Mutations in a minibinder against glutamyl-tRNA amidotransferase

Target sequence: MSLTQDIRKNMFEASKVGDTKCADILKMVLADIKNEEIVLGESLTDEQVLKVLRKQKKRVEDSIEGFTKMNREDLISKEKEQLKVLETYLPALMSEEDITKVIKKVIDESGASSMRDMGLVMGKSMKELGDMADGNTVRNIVQGLLS

Starting binder sequence: GEEEKERMRATLLEAIDIALEYFRDKASKVPDDDPIAITARKIIATLKEMKRLYGEGILDNFFEGVYIIADMYTKIP

A model of the two together, with the target as the first chain:
Amino acid sequence: MSLTQDIRKNMFEASKVGDTKCADILKMVLADIKNEEIVLGESLTDEQVLKVLRKQKKRVEDSIEGFTKMNREDLISKEKEQLKVLETYLPALMSEEDITKVIKKVIDESGASSMRDMGLVMGKSMKELGDMADGNTVRNIVQGLLS
Amino acid sequence: GEEEKERMRATLLEAIDIALEYFRDKASKVPDDDPIAITARKIIATLKEMKRLYGEGILDNFFEGVYIIADMYTKIP
Repeated sequence: MSLTQDIRKNMFEASKVGDTKCADILKMVLADIKNEEIVLGESLTDEQVLKVLRKQKKRVEDSIEGFTKMNREDLISKEKEQLKVLETYLPALMSEEDITKVIKKVIDESGASSMRDMGLVMGKSMKELGDMADGNTVRNIVQGLLS
Repeated sequence: GEEEKERMRATLLEAIDIALEYFRDKASKVPDDDPIAITARKIIATLKEMKRLYGEGILDNFFEGVYIIADMYTKIP
């Protein structure tokens, strides 16, 4: 079963049981998949569907960051639940706790002490973390630890 | 002082080399026409020019260079 078919099946099941938060985000993913298929002229591969899912994850993460900066915690609950749904389809990412442990090790091993070292710490951390951490998350943690 | 500038230059040049390795690796893992490879090659071209400009002493705004490099890692998913 393709990833698109899995997402469609799970969207229908969420709608059937009244899980509107899950159904809504999966409907948005399926709409984006359809739009990409129209542009491409053919069905998306699972790898292309993963790219759509990552785009949706970033949109949700940006919304959470925006509402957090505005102290609008009342607007984040739905977004956090949608983020969890998207993450079930994506390769496992390291937790922020585990990412922080890696970054602290890099800082200790390199002797980094200030923002002048940020480029060096970023590079070494991204090399070790690879696809298990996104660059925005790593940058935010590095900035917090070096400032 | 001049000694401090040379330490900052050395740190920045090392950061550039690490970034070059990272983005070359990212580009090598996908077809040449993939958006990831296209973006990585633009970043690599910029990093090469930064290496020349900072290495030759034409630029000395090291904190700007640090922030530019850090931002590059956020451009590829």

The target is glutamyl-tRNA amidotransferase from candidate phyla bacteria, or possibly one domain of it. The site is mostly helical. Target Met115, Met118, Leu120, Met122 and Met126 form a nonpolar surface around Gly119 and Gly123, accompanied by the charged Arg116, Lys124, Lys127, Asp131 and Arg139. The 77-residue binder meets this surface mainly through its first and third helices.

All structures and changes in binding described here are predictions of a computational model, and none is an experimental observation. Each trial mutates the baseline, meaning the best binder so far, and is compared with it.

Trial 1 changes glutamate 4 to phenylalanine, and the model rates the variant far less likely to bind. In the baseline, Glu4 of the first helix forms a salt bridge with target Arg116. Phenylalanine cannot supply the negative charge, which may explain why the variant has no reliable placement on the target. The starting design remains the baseline.

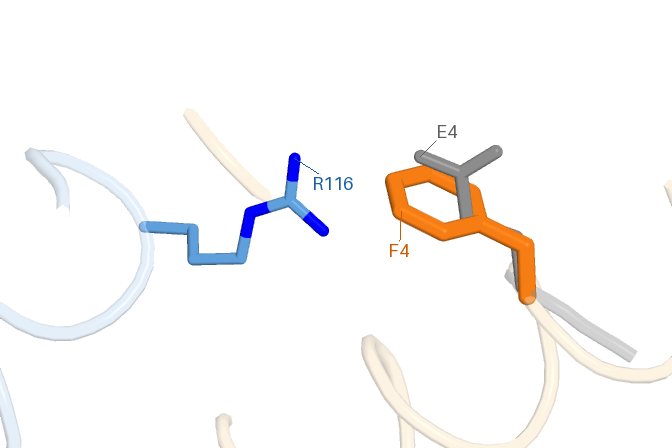
Glutamate 4 to phenylalanine, overlaid on the earlier pose, with the old side chain in gray, the new one in orange and target Arg116 in blue. These views use one predicted model apiece and draw its polar contacts as dashes; the discussion ignores those that don't recur across predictions.

Trial 2 combines glutamate 14 to phenylalanine with lysine 26 to arginine. Binding is predicted to be much less likely, and neither mutation is kept. Both positions lie in the first helix, where Glu14 rests against target Leu120 and Lys26 pairs with target Asp131. One mutation exchanges a charge for a bulky ring, while the other keeps a charge but reshapes it. With the resulting complex uncertain, their effects cannot be separated.

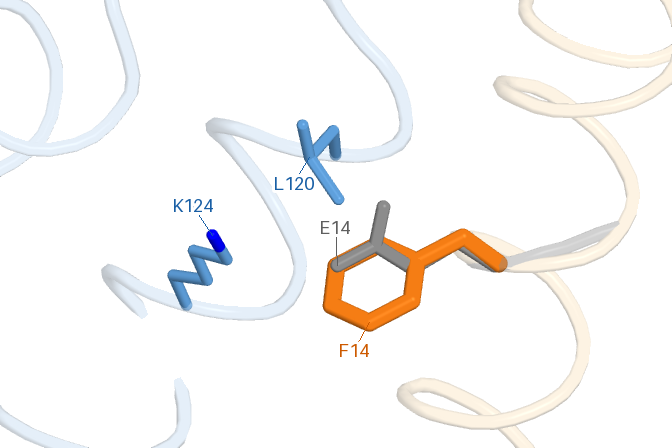
Glutamate 14 to phenylalanine, overlaid on the earlier pose, with target Leu120 and Lys124.

In trial 3, valine 66 to leucine and aspartate 71 to isoleucine together make the design far less likely to bind, by the model. On the baseline's third helix, Val66 sits against target Arg116 and Met118, and Asp71 forms a salt bridge with target Arg139. The variant finds no convincing fit, perhaps through crowding by leucine, loss of the charge pair, or both. The baseline stands.

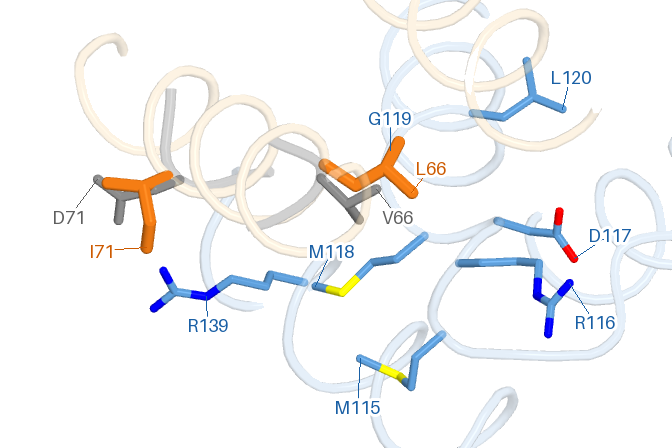
Valine 66 to leucine and aspartate 71 to isoleucine, overlaid on the earlier pose, with target Met115 through Leu120 and Arg139.

Trial 4 pairs phenylalanine 63 to glutamate with isoleucine 69 to valine, and the model finds this design more likely to bind. Previously, Phe63 of the third helix lies against target Met115 and Arg116, while Ile69 just grazes target Gly119. Neither replacement holds a steady contact, so the contacts do not explain the gain. An acid may suit the neighborhood of target Arg116, but neither mutation can be credited alone. Both enter the baseline.

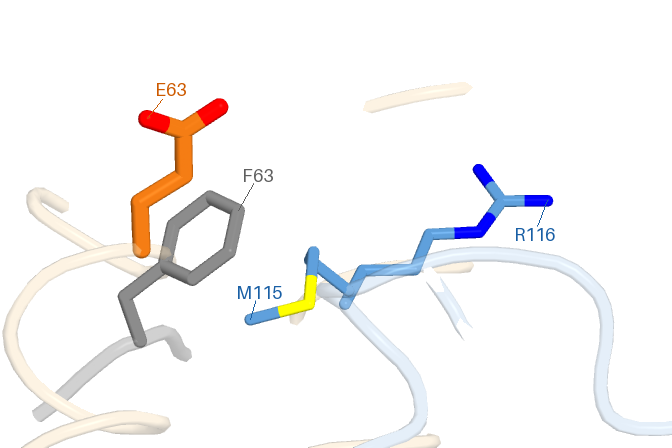
Phenylalanine 63 to glutamate, with target Met115 and Arg116.

Trial 5, tyrosine 73 to alanine, sharply lowers the predicted likelihood of binding. Tyr73 extends from the third helix across target Met122, Gly123 and Met126. Glycine leaves a hollow in a helix surface that an aromatic ring can cover, and a methyl group probably leaves it unfilled. The model cannot place the variant with confidence, and tyrosine stays.

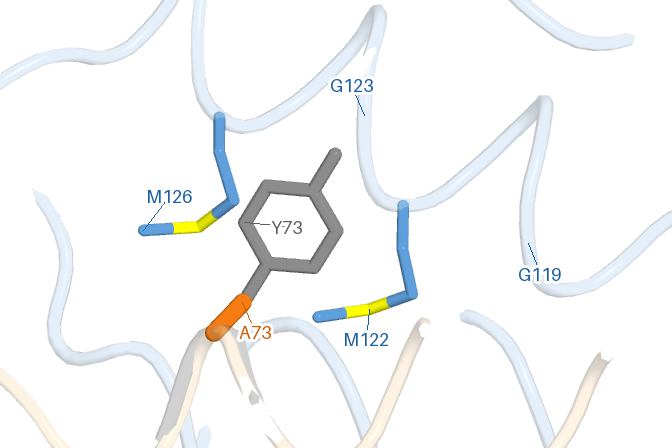
Tyrosine 73 to alanine, overlaid on the earlier pose, with target Gly119, Met122, Gly123 and Met126.

Trial 6 makes two mutations, aspartate 34 to threonine and tyrosine 73 to glutamine. By the model, the result is far less likely to bind. Threonine removes the charge with which Asp34, in a binder loop, pairs with target Lys51. Glutamine offers a polar amide where the ring had met target Met122, Gly123 and Met126. Either could contribute to the poorly defined complex, although trial 5 suggests that losing the ring may suffice. Both are discarded.

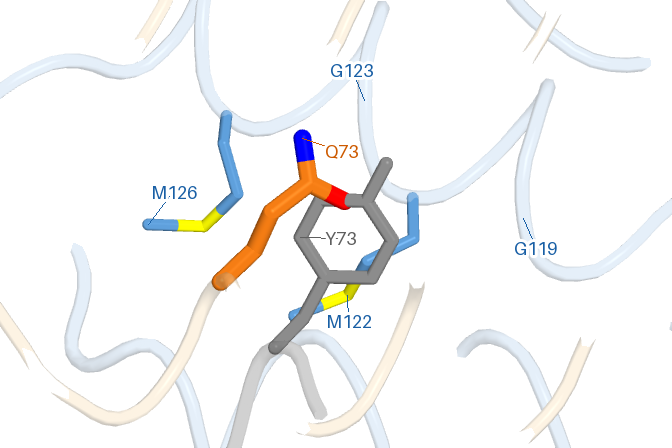
Tyrosine 73 to glutamine, with target Gly119, Met122, Gly123 and Met126.

Trial 7 changes methionine 8 to glutamine and leaves the modelled chance of binding about the same. Both side chains, projecting from the first helix, only brush target Arg116. Exchanging one flexible chain for another of similar length apparently matters little at so light a contact. The baseline is unchanged.

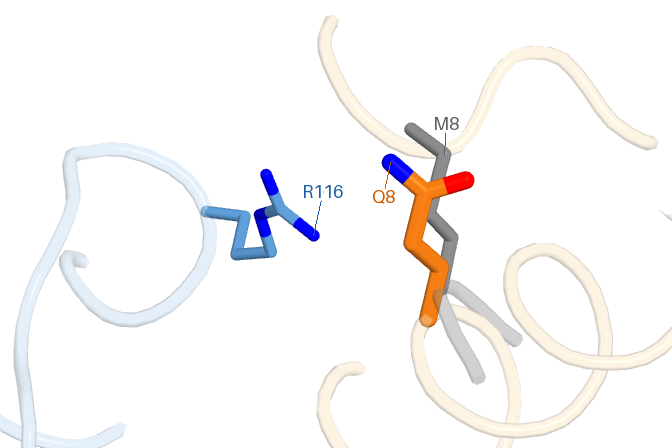
Methionine 8 to glutamine, with target Arg116.

Trial 8 changes methionine 8 to tyrosine, giving a design predicted to be more likely to bind. The glancing contact with target Arg116 becomes substantial packing. An aromatic ring presents a broad face that suits arginine's flat, charged end and its hydrocarbon stem, which plausibly accounts for a gain that glutamine does not provide. Tyr8 is carried forward.

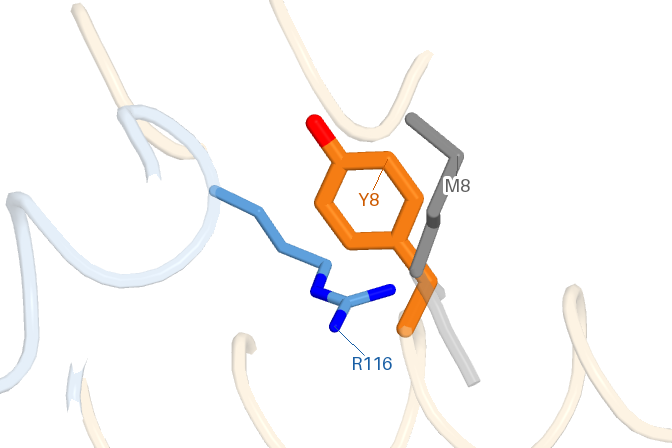
Methionine 8 to tyrosine, with target Arg116.

With tyrosine 67 to isoleucine in trial 9, the design is about as likely to bind as the baseline, by the model. Tyr67 of the third helix leans on target Met115 and Met118, whereas isoleucine makes no lasting contact. Meanwhile, binder Ala70 gains contact with target Met122, possibly offsetting the loss. The baseline keeps Tyr67.

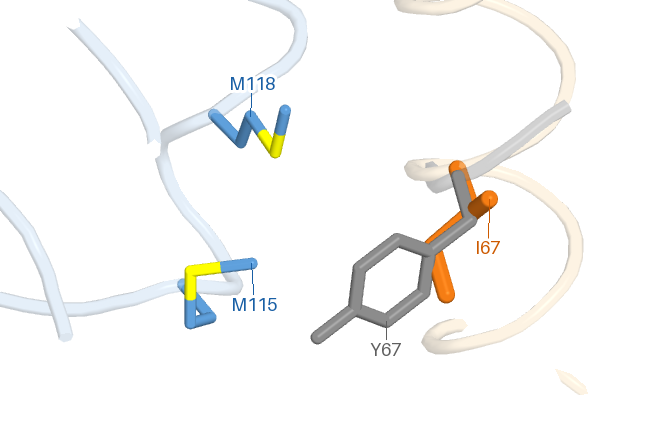
Tyrosine 67 to isoleucine, with target Met115 and Met118.

Trial 10, tyrosine 22 to phenylalanine, makes no appreciable difference to predicted binding. Either ring on the first helix lies against target Met126, and phenylalanine also reaches target Lys127. The hydroxyl group therefore seems dispensable for this nonpolar contact. The mutation is not adopted.

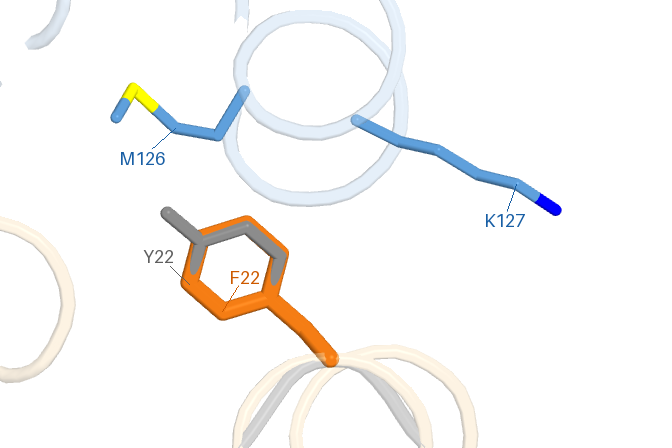
Tyrosine 22 to phenylalanine, with the old binder overlaid on the new pose beside target Met126 and Lys127.

Trial 11 joins arginine 7 to lysine with threonine 74 to tryptophan, and the model judges binding far less likely. Arg7 of the first helix sits near the similarly charged target Arg116, and lysine preserves that charge. Thr74 of the third helix fits against target Gly135, Asn136 and Arg139, where tryptophan may be too large. No dependable complex emerges to confirm this, and neither mutation is tested alone. Both are dropped.

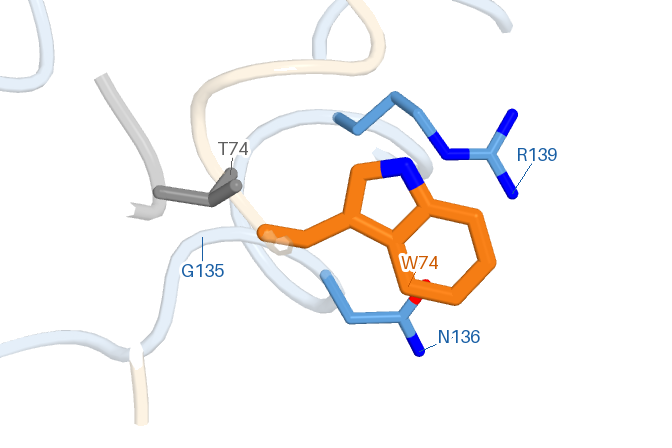
Threonine 74 to tryptophan, with target Gly135, Asn136 and Arg139.

In trial 12, valine 66 to isoleucine makes the design less likely to bind, by the model. Valine touches target Arg116 and Met118, but isoleucine retains only the arginine contact. That a larger side chain loses a contact suggests restricted space, consistent with the leucine-containing variant of trial 3. The baseline stands.

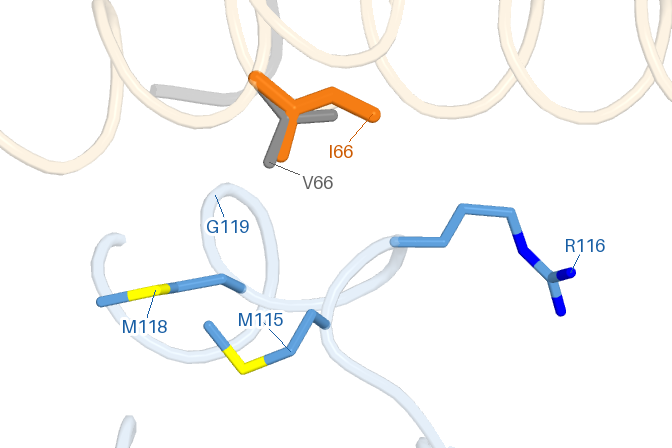
Valine 66 to isoleucine, with target Met115, Arg116, Met118 and Gly119.

Trial 13 changes alanine 15 to tyrosine, and the computed likelihood of binding falls steeply. Ala15 of the first helix nestles against target Gly119 and Leu120. Alanine opposite glycine lets two helices approach closely, and a tyrosine ring would probably force them apart. The variant has no well-defined binding position and is set aside.

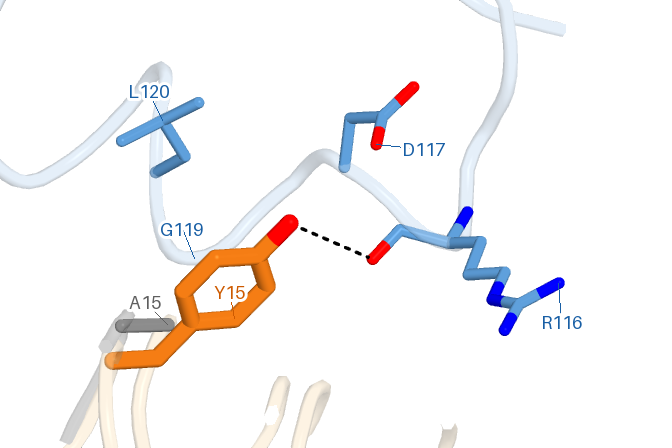
Alanine 15 to tyrosine, overlaid on the earlier pose, with target Arg116, Asp117, Gly119 and Leu120.

Trial 14, tyrosine 73 to valine, yields a design the model considers much less likely to bind. The ring's contacts with target Met122, Gly123 and Met126 give way to an uncertain complex. Valine is nonpolar but short, so hydrophobicity alone appears insufficient. Together with the alanine and glutamine variants, this points to a need for the ring's reach and flat surface. Tyr73 is retained.

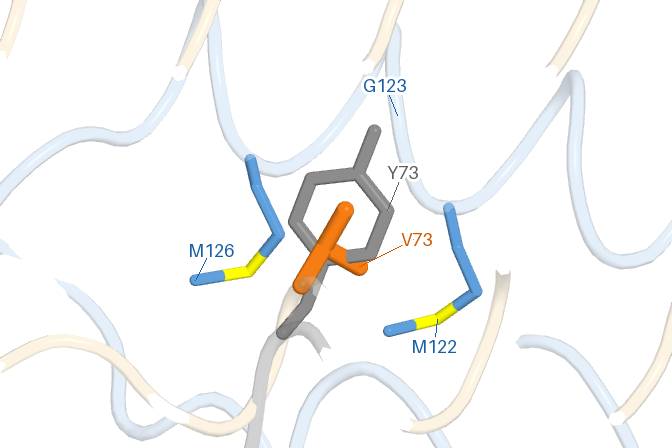
Tyrosine 73 to valine, with target Met122, Gly123 and Met126.

Trial 15 changes valine 66 to serine, and binding becomes more likely, by the model. Where valine rests against target Arg116 and Met118, serine keeps the arginine contact and hydrogen bonds to the backbone of target Arg116, Met118 and Gly119. A small hydroxyl-bearing side chain seems well suited to this tight spot with accessible backbone groups.

Other contacts shift as well. Binder Tyr8 gains a hydrogen bond to target Arg116, binder Glu14 pairs with target Lys124, and binder Glu63 meets target Met115. The salt bridges from binder Glu21 to target Lys127 and from binder Asp34 to target Lys51 disappear, as does the contact of binder Tyr67 with target Met115. Ser66 joins the baseline.

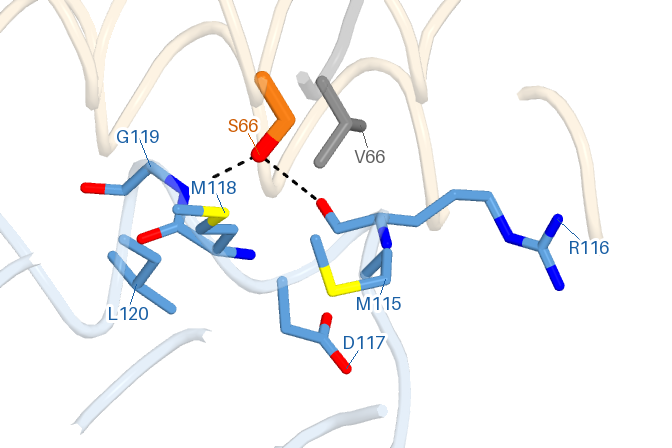
Valine 66 to serine, with target Met115 through Leu120.

Trial 16 changes serine 66 to arginine, leaving the design far less likely to bind in the prediction. The mutation removes the hydroxyl that bonds to the backbone of target Arg116, Met118 and Gly119, and the model settles on no clear arrangement. Arginine is probably too long for this space, and its charge may also repel target Arg116. Serine stays.

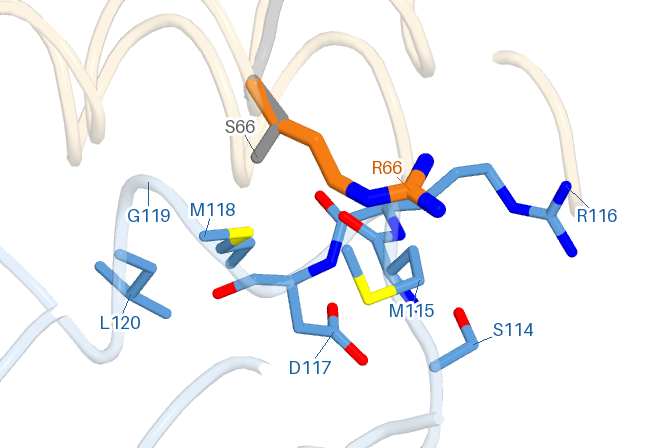
Serine 66 to arginine, overlaid on the earlier pose, with target Ser114 through Leu120.

The best design overall is that of trial 15, which has a confidently modelled interface and is predicted to be far more likely to bind than the start. It carries methionine 8 to tyrosine, phenylalanine 63 to glutamate, valine 66 to serine and isoleucine 69 to valine.

Final binder sequence: GEEEKERYRATLLEAIDIALEYFRDKASKVPDDDPIAITARKIIATLKEMKRLYGEGILDNFEEGSYIVADMYTKIP

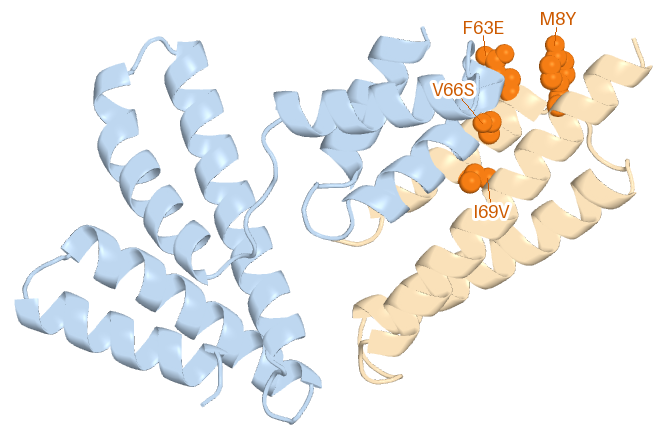
The whole final complex, with the target in pale blue, the binder in pale orange and side chains that differ from the start as orange spheres.

Against this target, the predictions favor aromatic rings over broad surfaces and small residues where the chains come close. Binder position 73 calls for a ring across target Met122, Gly123 and Met126, and position 8 benefits from tyrosine against target Arg116. Position 15 suits alanine opposite target Gly119, while position 66 does best with a serine that bonds to the target backbone. Glu63 and Val69 are favored as a pair, and the binder tolerates phenylalanine at 22 and isoleucine at 67.

The predictions also support keeping binder Glu4. Evidence for binder Glu14, Lys26 and Asp71, which pair with target Lys124, Asp131 and Arg139 respectively, and for the binder's compact Thr74 is less direct, because each is changed only alongside another residue. The changes to avoid, by the model, are removing the ring at 73, adding bulk at 15 or 66, and replacing the acid at 4 with a nonpolar ring.